Redesigning a nanobody against the Cardinium nucleoid-associated protein DK880_00554

The starting design is a 118-residue nanobody, and its target is the nucleoid-associated protein DK880_00554 from Cardinium, possibly just one domain of it. All structures and outcomes here are computer predictions, not measurements, and real binding may differ.

Target sequence: MDITKLFGQMDQFRKKMETLQQQMGQLVLTKEAGAGLVKVTVNGNKQLTAVTIDESLFQTKDKKIIEELIIGATNLALTEIEEKIQTAIQNSTMEA

Starting design: QVQLVESGGGLVQPGGSLRLSCVDSRSIADVRLMNWYRQAPGKERELVAALFADGSTIYADSVKGRFTISRDNAKNTVYLQMRDLKPEDTAVYYCNLWRPSDLGSEPWGQGTQVTVSS

Backbone model:
């Protein structure tokens, strides 16, 4: 077995994975909690890119509800972006 | 399945009163945020009132002093008491209940029509 050829194949795989990761960064969705009082945006690399908090939420001194809404919107966004990633992968493997 | 049912709408003259109800099939004791929204034809849905678990409330400027949101945990019901109704209050009214444990879709009901007409 040619060890140099094996390392070359691993390097090509790494570069393809980096390209795929950049393309997944273009997948985007926004989810809400509290009927839109908090919105969270994630990309296909499961990175949060925006959190929007409605100013009306600052009328209460209990910051816990704001934290809970952020957690809820974030978890929903992460669940749904995973589904979007899987669909995008499945569609590109099923194209013929 | 989990469903919200809004009721209490109807036709009322300007200056009249209505009390809307929102009933949940599950206990509302763990709900952290209770909302009433309304949507008039051709307009976006707007927040009317919110009740937080700590008892604090917010109201849209257009309804302050006229509308009151409240809850009755024993009846699994959230209320919107509307007084001094005006034609611009005409809309379909929806409630929304938010729990930290609800991952996925937040439930919406069918809404209840309120029509204020002389």
């Amino acid at each position: 077995m040619d060890i140099t050829k094996l390392f070359g194949q691993m390097d090509q795989f790494r570069k393809k994975m980096e390209t795929l990761q950049q393309q997944m960064g273009q997948l985007v969705l926004t989810k809400e909690a509290g009927a839109g009082l908090v919105k969270v945006t994630v990309n296909g690399n499961k990175q949060l890119t925006a959190v929007t908090i409605d100013e009306s939420l600052f009328q209460t001194k209990d910051k816990k509800i704001i934290e809970e809404l952020i957690i809820g919107a974030t978890n929903l966004a992460l669940t749904e972006i995973e589904e979007k990633i899987q669909t995008a992968i499945q569609n590109s493997t099923m194209e013929a | 399945q989990v469903q919200l049912v809004e009721s209490g709408g109807g036709l009322v003259q300007p200056g009249g009163s209505l009390r809307l109800s929102c009933v949940d099939s599950r206990s509302i004791a763990d709900v952290r945020l209770m909302n009433w929204y309304r949507q008039a034809p051709g307009k976006e849905r707007e927040l009317v009132a919110a009740l937080f678990a700590d008892g604090s409330t917010i109201y849209a400027d257009s309804v302050k002093g006229r509308f009151t949101i409240s809850r009755d945990n024993a009846k699994n019901t959230v209320y919107l008491q509307m007084r001094d109704l005006k034609p611009e209050d005409t809309a379909v009214y929806y409630c929304n209940l938010w729990r930290p444990s609800d991952l996925g879709s937040e439930p919406w009901g069918q809404g209840t029509q309120v029509t204020v007409s002389s």

Residues are numbered sequentially along each chain, not by an antibody scheme. The nanobody sits across a short target loop around G34 and A35 and the neighbouring helices. In CDR1, R32 forms salt bridges with target D62 and E68, and L33 rests on target L69. In CDR2, F52 covers target L57, T60 and I65, S56 hydrogen-bonds to target T60, and D54 lies against target D62. In CDR3, W98 spans the loop and a helix, P100 meets target E68, and E106 hydrogen-bonds to the loop's backbone. The binder's Y37, N96 and W108 gather around target A35. Every change below is made in the binder, on the best design so far.

Design 1. The change is N35F, in CDR1, where the asparagine only grazes target G34, A35 and L37. Predicted affinity is lower, and the model cannot place the nanobody with confidence. A rigid aromatic ring may be too bulky for the space beside the target loop. The starting design stays.

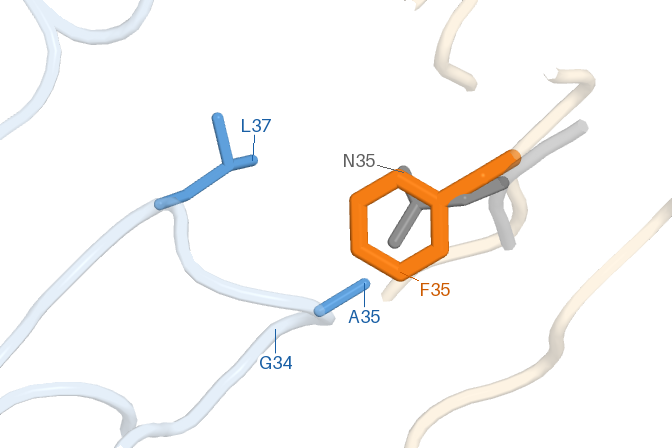
N35F beside target G34, A35 and L37, with the old side chain in gray, the new one in orange and target residues in blue. Dashes in these pictures mark polar contacts in a single prediction; only those that persist from model to model count as bonds in the text.

Design 2. W98F/S105P alters two CDR3 positions. W98 lies against target A33, G34, I65, E68 and L69, while S105 has no lasting contact. The pair is predicted to strengthen binding, making this the best design so far. F98 keeps the helix contacts with target I65, E68 and L69 but leaves the loop, and P105 now rests on target L76. The binder's S56 loses its hydrogen bond to target T60. The smaller ring may fit the helix more neatly, and proline may stiffen CDR3 while covering a nonpolar side chain, but the two contributions cannot be separated. Both changes are carried forward.

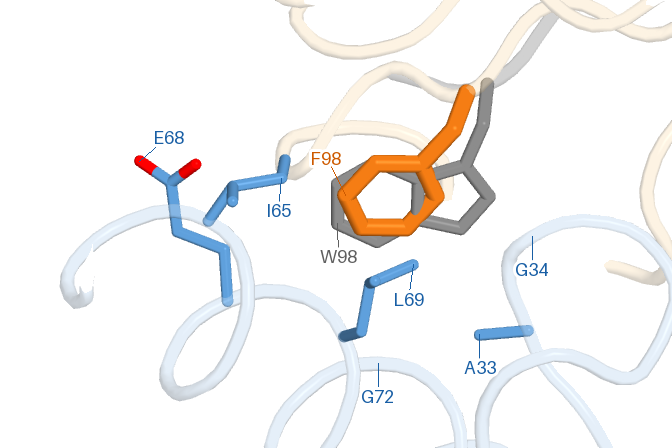
W98F among target A33, G34, I65, E68, L69 and G72.

Design 3. P100R/P105S replaces two CDR3 prolines, which lie against target E68 and L76 respectively. This design underperforms design 2 in silico. R100 only brushes target E68, forming no salt bridge despite the opposite charge, and S105 only brushes target L76. Both positions trade close packing for a glancing touch, and the loop probably becomes more flexible as well. The prolines stay.

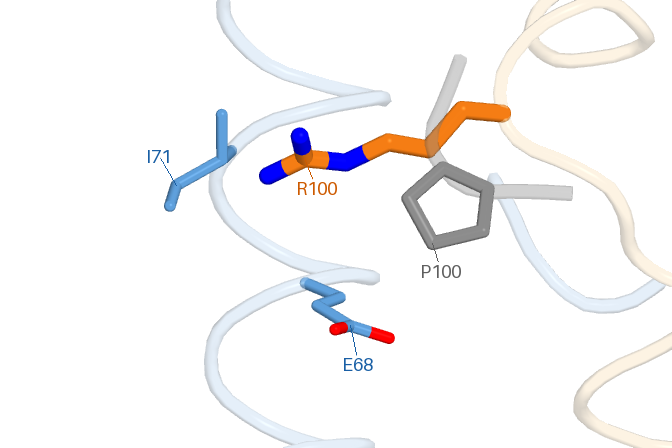
P100R near target E68 and I71.

Design 4. In R32W/P105D, the arginine being replaced pairs with target D62 and E68, and the proline sits on target L76. Predicted affinity decreases sharply, and no reliable arrangement of the complex emerges. Tryptophan cannot form the salt bridges, and aspartate would bring a charge up to a leucine. Either could be costly, and neither change is kept.

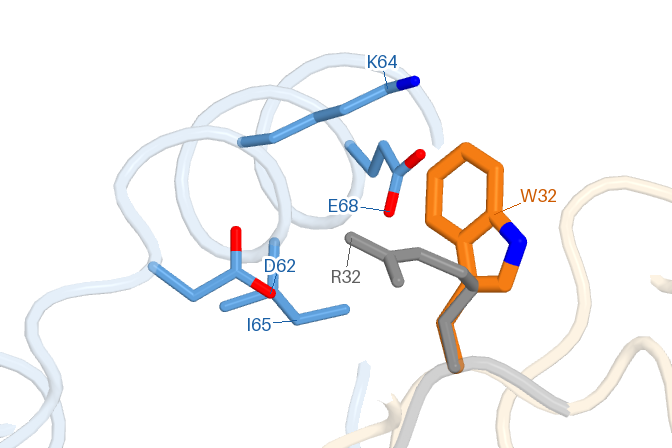
R32W, laid onto the earlier design's pose, with target D62, K64, I65 and E68.

Design 5. Next comes N35Y/F52L. In the best design so far, N35 hydrogen-bonds to the backbone of target G34, and F52 covers target L57, T60 and I65. By the model, the result is less likely to bind. Y35 leans on target G34 and A35 without the hydrogen bond, and L52 retains only target T60. Elsewhere, the binder's L47 meets target L37 and its D54 presses against target D62. These additions apparently do not repay the lost hydrogen bond and nonpolar packing, so design 2 remains the base.

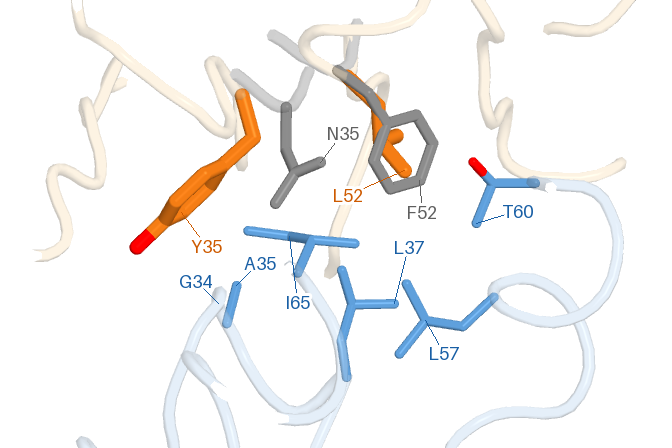
N35Y and F52L with target G34, A35, L37, L57, T60 and I65.

Design 6. L33Q/F98L changes two residues that share a patch of helix: L33 touches target I65 and L69, and F98 touches these and target E68. Predicted affinity is far lower, with the nanobody's position left uncertain. Glutamine puts a polar amide against hydrophobic side chains, and leucine lacks the broad face of a ring. The shared patch probably suffers, although the loss cannot be assigned to one change. Both are dropped.

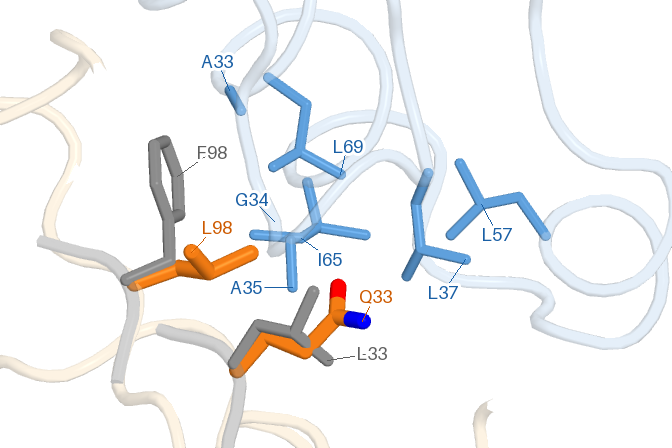
L33Q and F98L, laid onto the earlier design's pose, near target A33, G34, A35, L37, L57, I65 and L69.

Design 7. S56A/G104N acts at the edges of the interface, where the binder's S56 lightly touches target T60 and G104 lightly touches target L76. The changes are predicted to weaken binding. A56 settles against target T60, while N104 makes no consistent contact. The contacts explain little here, though CDR3 may need glycine's backbone freedom just before P105. Design 2 is retained.

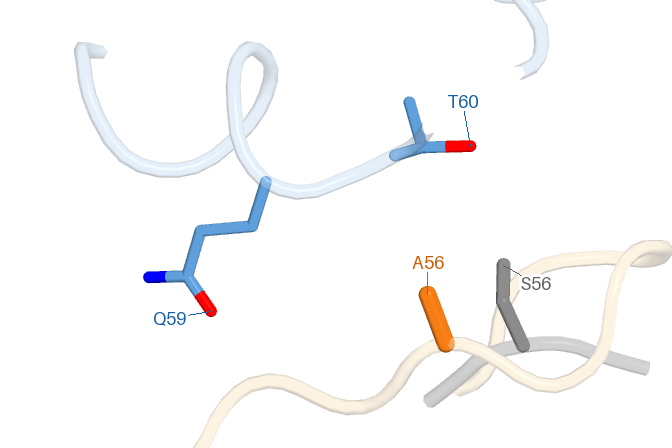
S56A next to target Q59 and T60.

Design 8. P100L is made alone, replacing the CDR3 proline that rests on target E68. Predicted affinity decreases. L100 rests on the same glutamate and gains no further partner, so the contacts do not account for the difference. In this setting, leucine may give up proline's rigidity for nothing in return. The change is not kept.

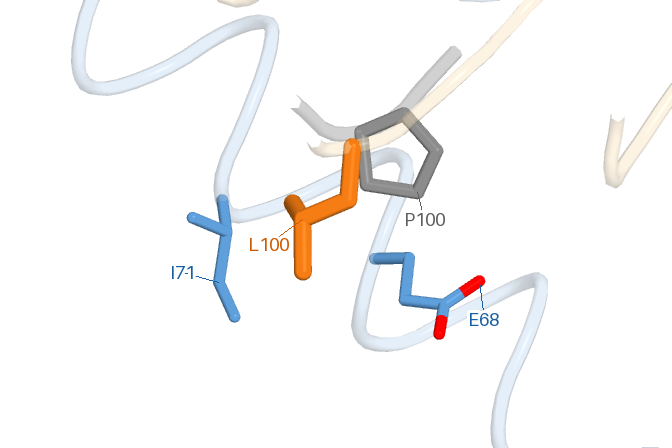
P100L beside target E68 and I71.

Design 9. L33I/L103V makes two chemically conservative changes. L33 lies on target I65 and L69, whereas L103, in CDR3, has no persistent target contact. The design underperforms by a wide margin in silico, and the model finds no convincing placement for it. Both new side chains branch right next to the backbone, which could disturb packing or loop shape. Position 33 is the likelier cause because it touches the target, but this pair cannot establish that. Both leucines stay.

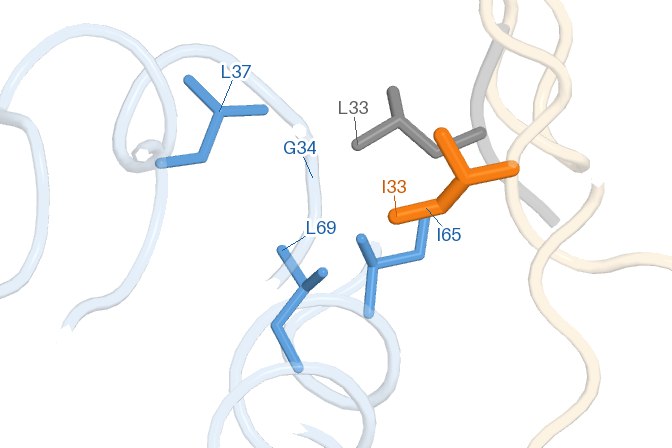
L33I with target G34, L37, I65 and L69.

Design 10. E106T replaces the CDR3 glutamate that lies against target A33 and hydrogen-bonds to the backbone of target G34 and A35. This single change is predicted to weaken binding greatly, and the complex is no longer modelled with confidence. A carboxylate on a long side chain is well suited to accepting hydrogen bonds from a loop's exposed backbone NH groups. Threonine is neutral and probably too short to do the same. E106 is retained.

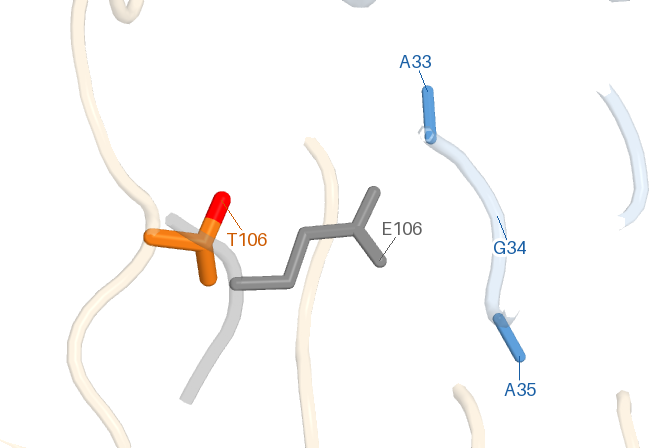
E106T facing target A33, G34 and A35.

Design 11. L33I is now made by itself, at the leucine that contacts target I65 and L69. Predicted affinity is again much lower, with no dependable binding position. This change is therefore enough for a loss like that of design 9. Isoleucine matches leucine in size and closely in hydrophobicity, so the site appears to select for shape. Design 2 remains the best design so far.

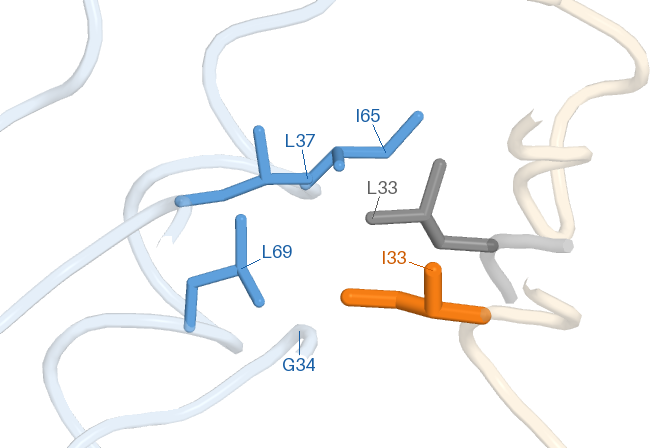
L33I alone, among target G34, L37, I65 and L69.

Design 12. L33H/E106K changes both the leucine on target I65 and L69 and the glutamate bonded to the backbone of target G34 and A35. The model rates this design far less likely to bind and cannot settle on how it would sit. Histidine is flat and polar where leucine seems to fit closely, and lysine cannot accept the hydrogen bonds that glutamate does. Each position has already proved sensitive alone, so both may contribute. Neither change is adopted.

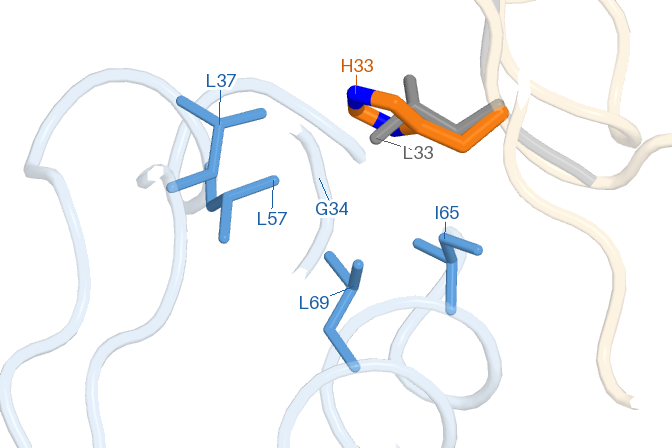
L33H, laid onto the earlier design's pose, with target G34, L37, L57, I65 and L69.

Design 13. R32K keeps the positive charge of the residue that lies along target E68 and forms salt bridges with it and target D62. Predicted affinity is lower, and the placement of the nanobody becomes doubtful. Charge alone seems insufficient. Arginine's longer reach and flat guanidinium group, which offers hydrogen bonds in several directions, probably suit these acids better than lysine's amine. R32 stays.

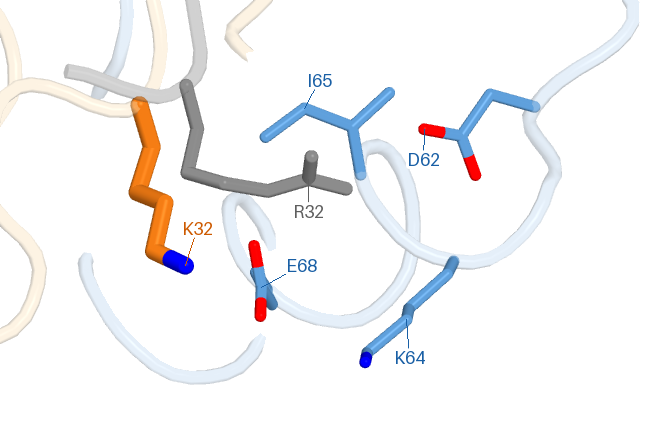
R32K near target D62, K64, I65 and E68.

Design 14. N35T replaces the asparagine that hydrogen-bonds to the backbone of target G34. Predicted affinity is essentially unchanged. T35 makes only faint contact with target A35 and L37, and the hydrogen bond is gone. That bond thus appears dispensable, which suggests that bulk was the greater problem with the aromatic residues in designs 1 and 5. With nothing gained, N35 is kept.

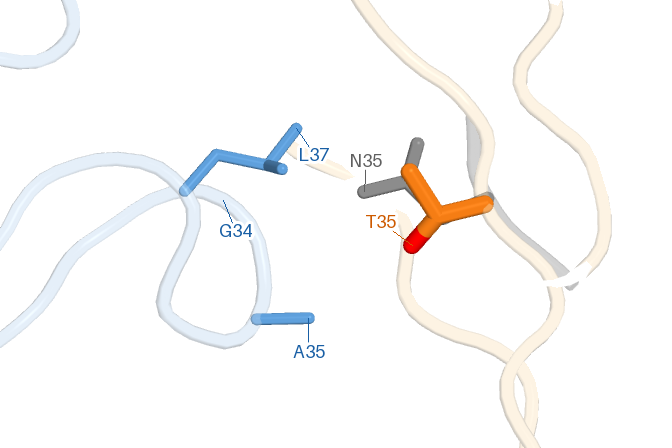
N35T beside target G34, A35 and L37.

Design 15. In F98Y/E106S, the phenylalanine being replaced covers target I65, E68 and L69, and the glutamate holds the backbone of the target loop. Predicted affinity falls steeply, and the model offers no trustworthy structure of the complex. Serine, like threonine in design 10, is probably too short to stand in for glutamate. That could explain the whole loss, so the effect of the tyrosine hydroxyl remains unknown. Both changes are discarded.

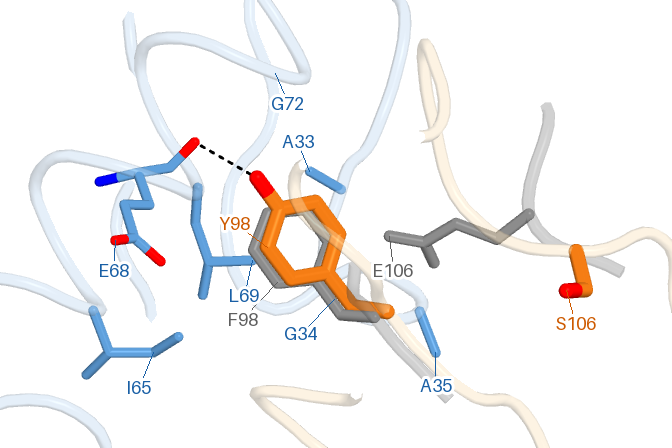
F98Y and E106S with target A33, G34, A35, I65, E68, L69 and G72.

Design 16. F52I/P100L changes the CDR2 ring that covers target L57, T60 and I65, together with the proline on target E68. The pair outperforms design 2 in silico and becomes the best design so far. I52 keeps target T60 and I65, and L100 now reaches target I71 as well as E68. The binder's F98 gains target G72, while its R32 loses the salt bridge to target D62. Since P100L alone lowered predicted affinity, F52I makes the difference in this pairing. The smaller residue may let the nanobody shift so that CDR3 lies more fully along the helix. Whether L100 helps once I52 is present is untested, and both are carried forward.

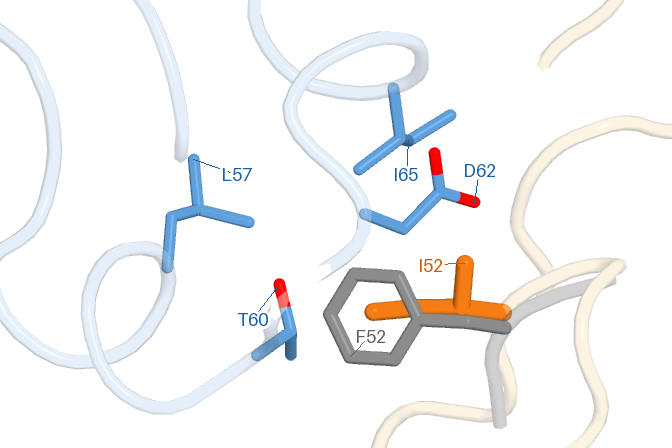
F52I with target L57, T60, D62 and I65.

Design 17. D54S replaces the CDR2 aspartate that sits against target D62, another negatively charged residue. Predicted affinity increases over design 16. S54 hydrogen-bonds to target D62, so the likely explanation is that a repulsion between like charges has become a favorable polar contact. The change is kept.

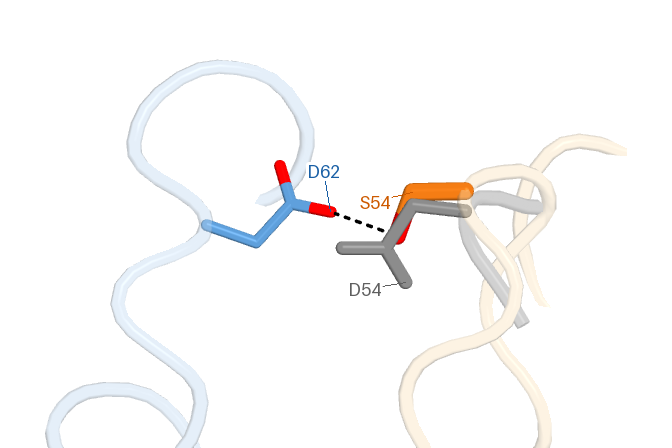
D54S next to target D62.

Design 17 is the best overall, carrying F52I/D54S/W98F/P100L/S105P. Its predicted affinity is far higher than that of the starting design, although the modelled interface is only moderately certain.

Final design: QVQLVESGGGLVQPGGSLRLSCVDSRSIADVRLMNWYRQAPGKERELVAALIASGSTIYADSVKGRFTISRDNAKNTVYLQMRDLKPEDTAVYYCNLFRLSDLGPEPWGQGTQVTVSS

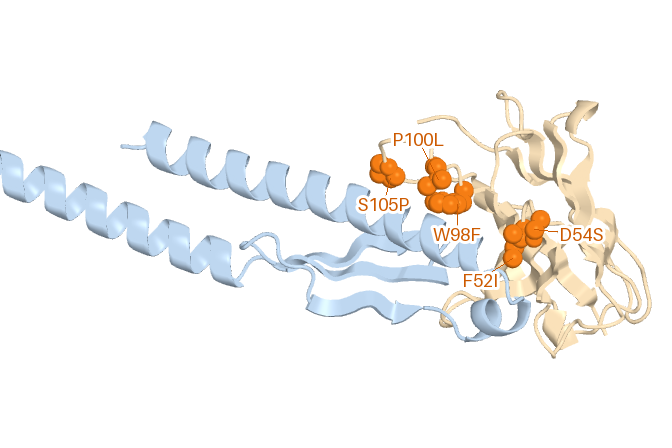
The whole final complex, with the target in pale blue, the binder in pale orange and the side chains that differ from the start as orange spheres.

The predictions favor a binder that covers the target's helical surface with well-fitted nonpolar side chains. At the centre, around target I65, they favor leucine at binder position 33 and phenylalanine at 98, with even isoleucine a poor substitute at 33. Isoleucine at 52, leucine at 100 and proline at 105 extend the coverage to target T60, I71 and L76, though each of these, like F98, entered as one of a pair.

Around this patch, the model prefers specific polar partners: glutamate at binder position 106 for the backbone of target G34 and A35, arginine at 32 for target E68, and serine at 54 for target D62. Position 35 accepts a small polar residue, either asparagine or threonine. The predictions argue against aromatic bulk at 35, a shortened or positively charged residue at 106, lysine at 32, and a negative charge facing target D62.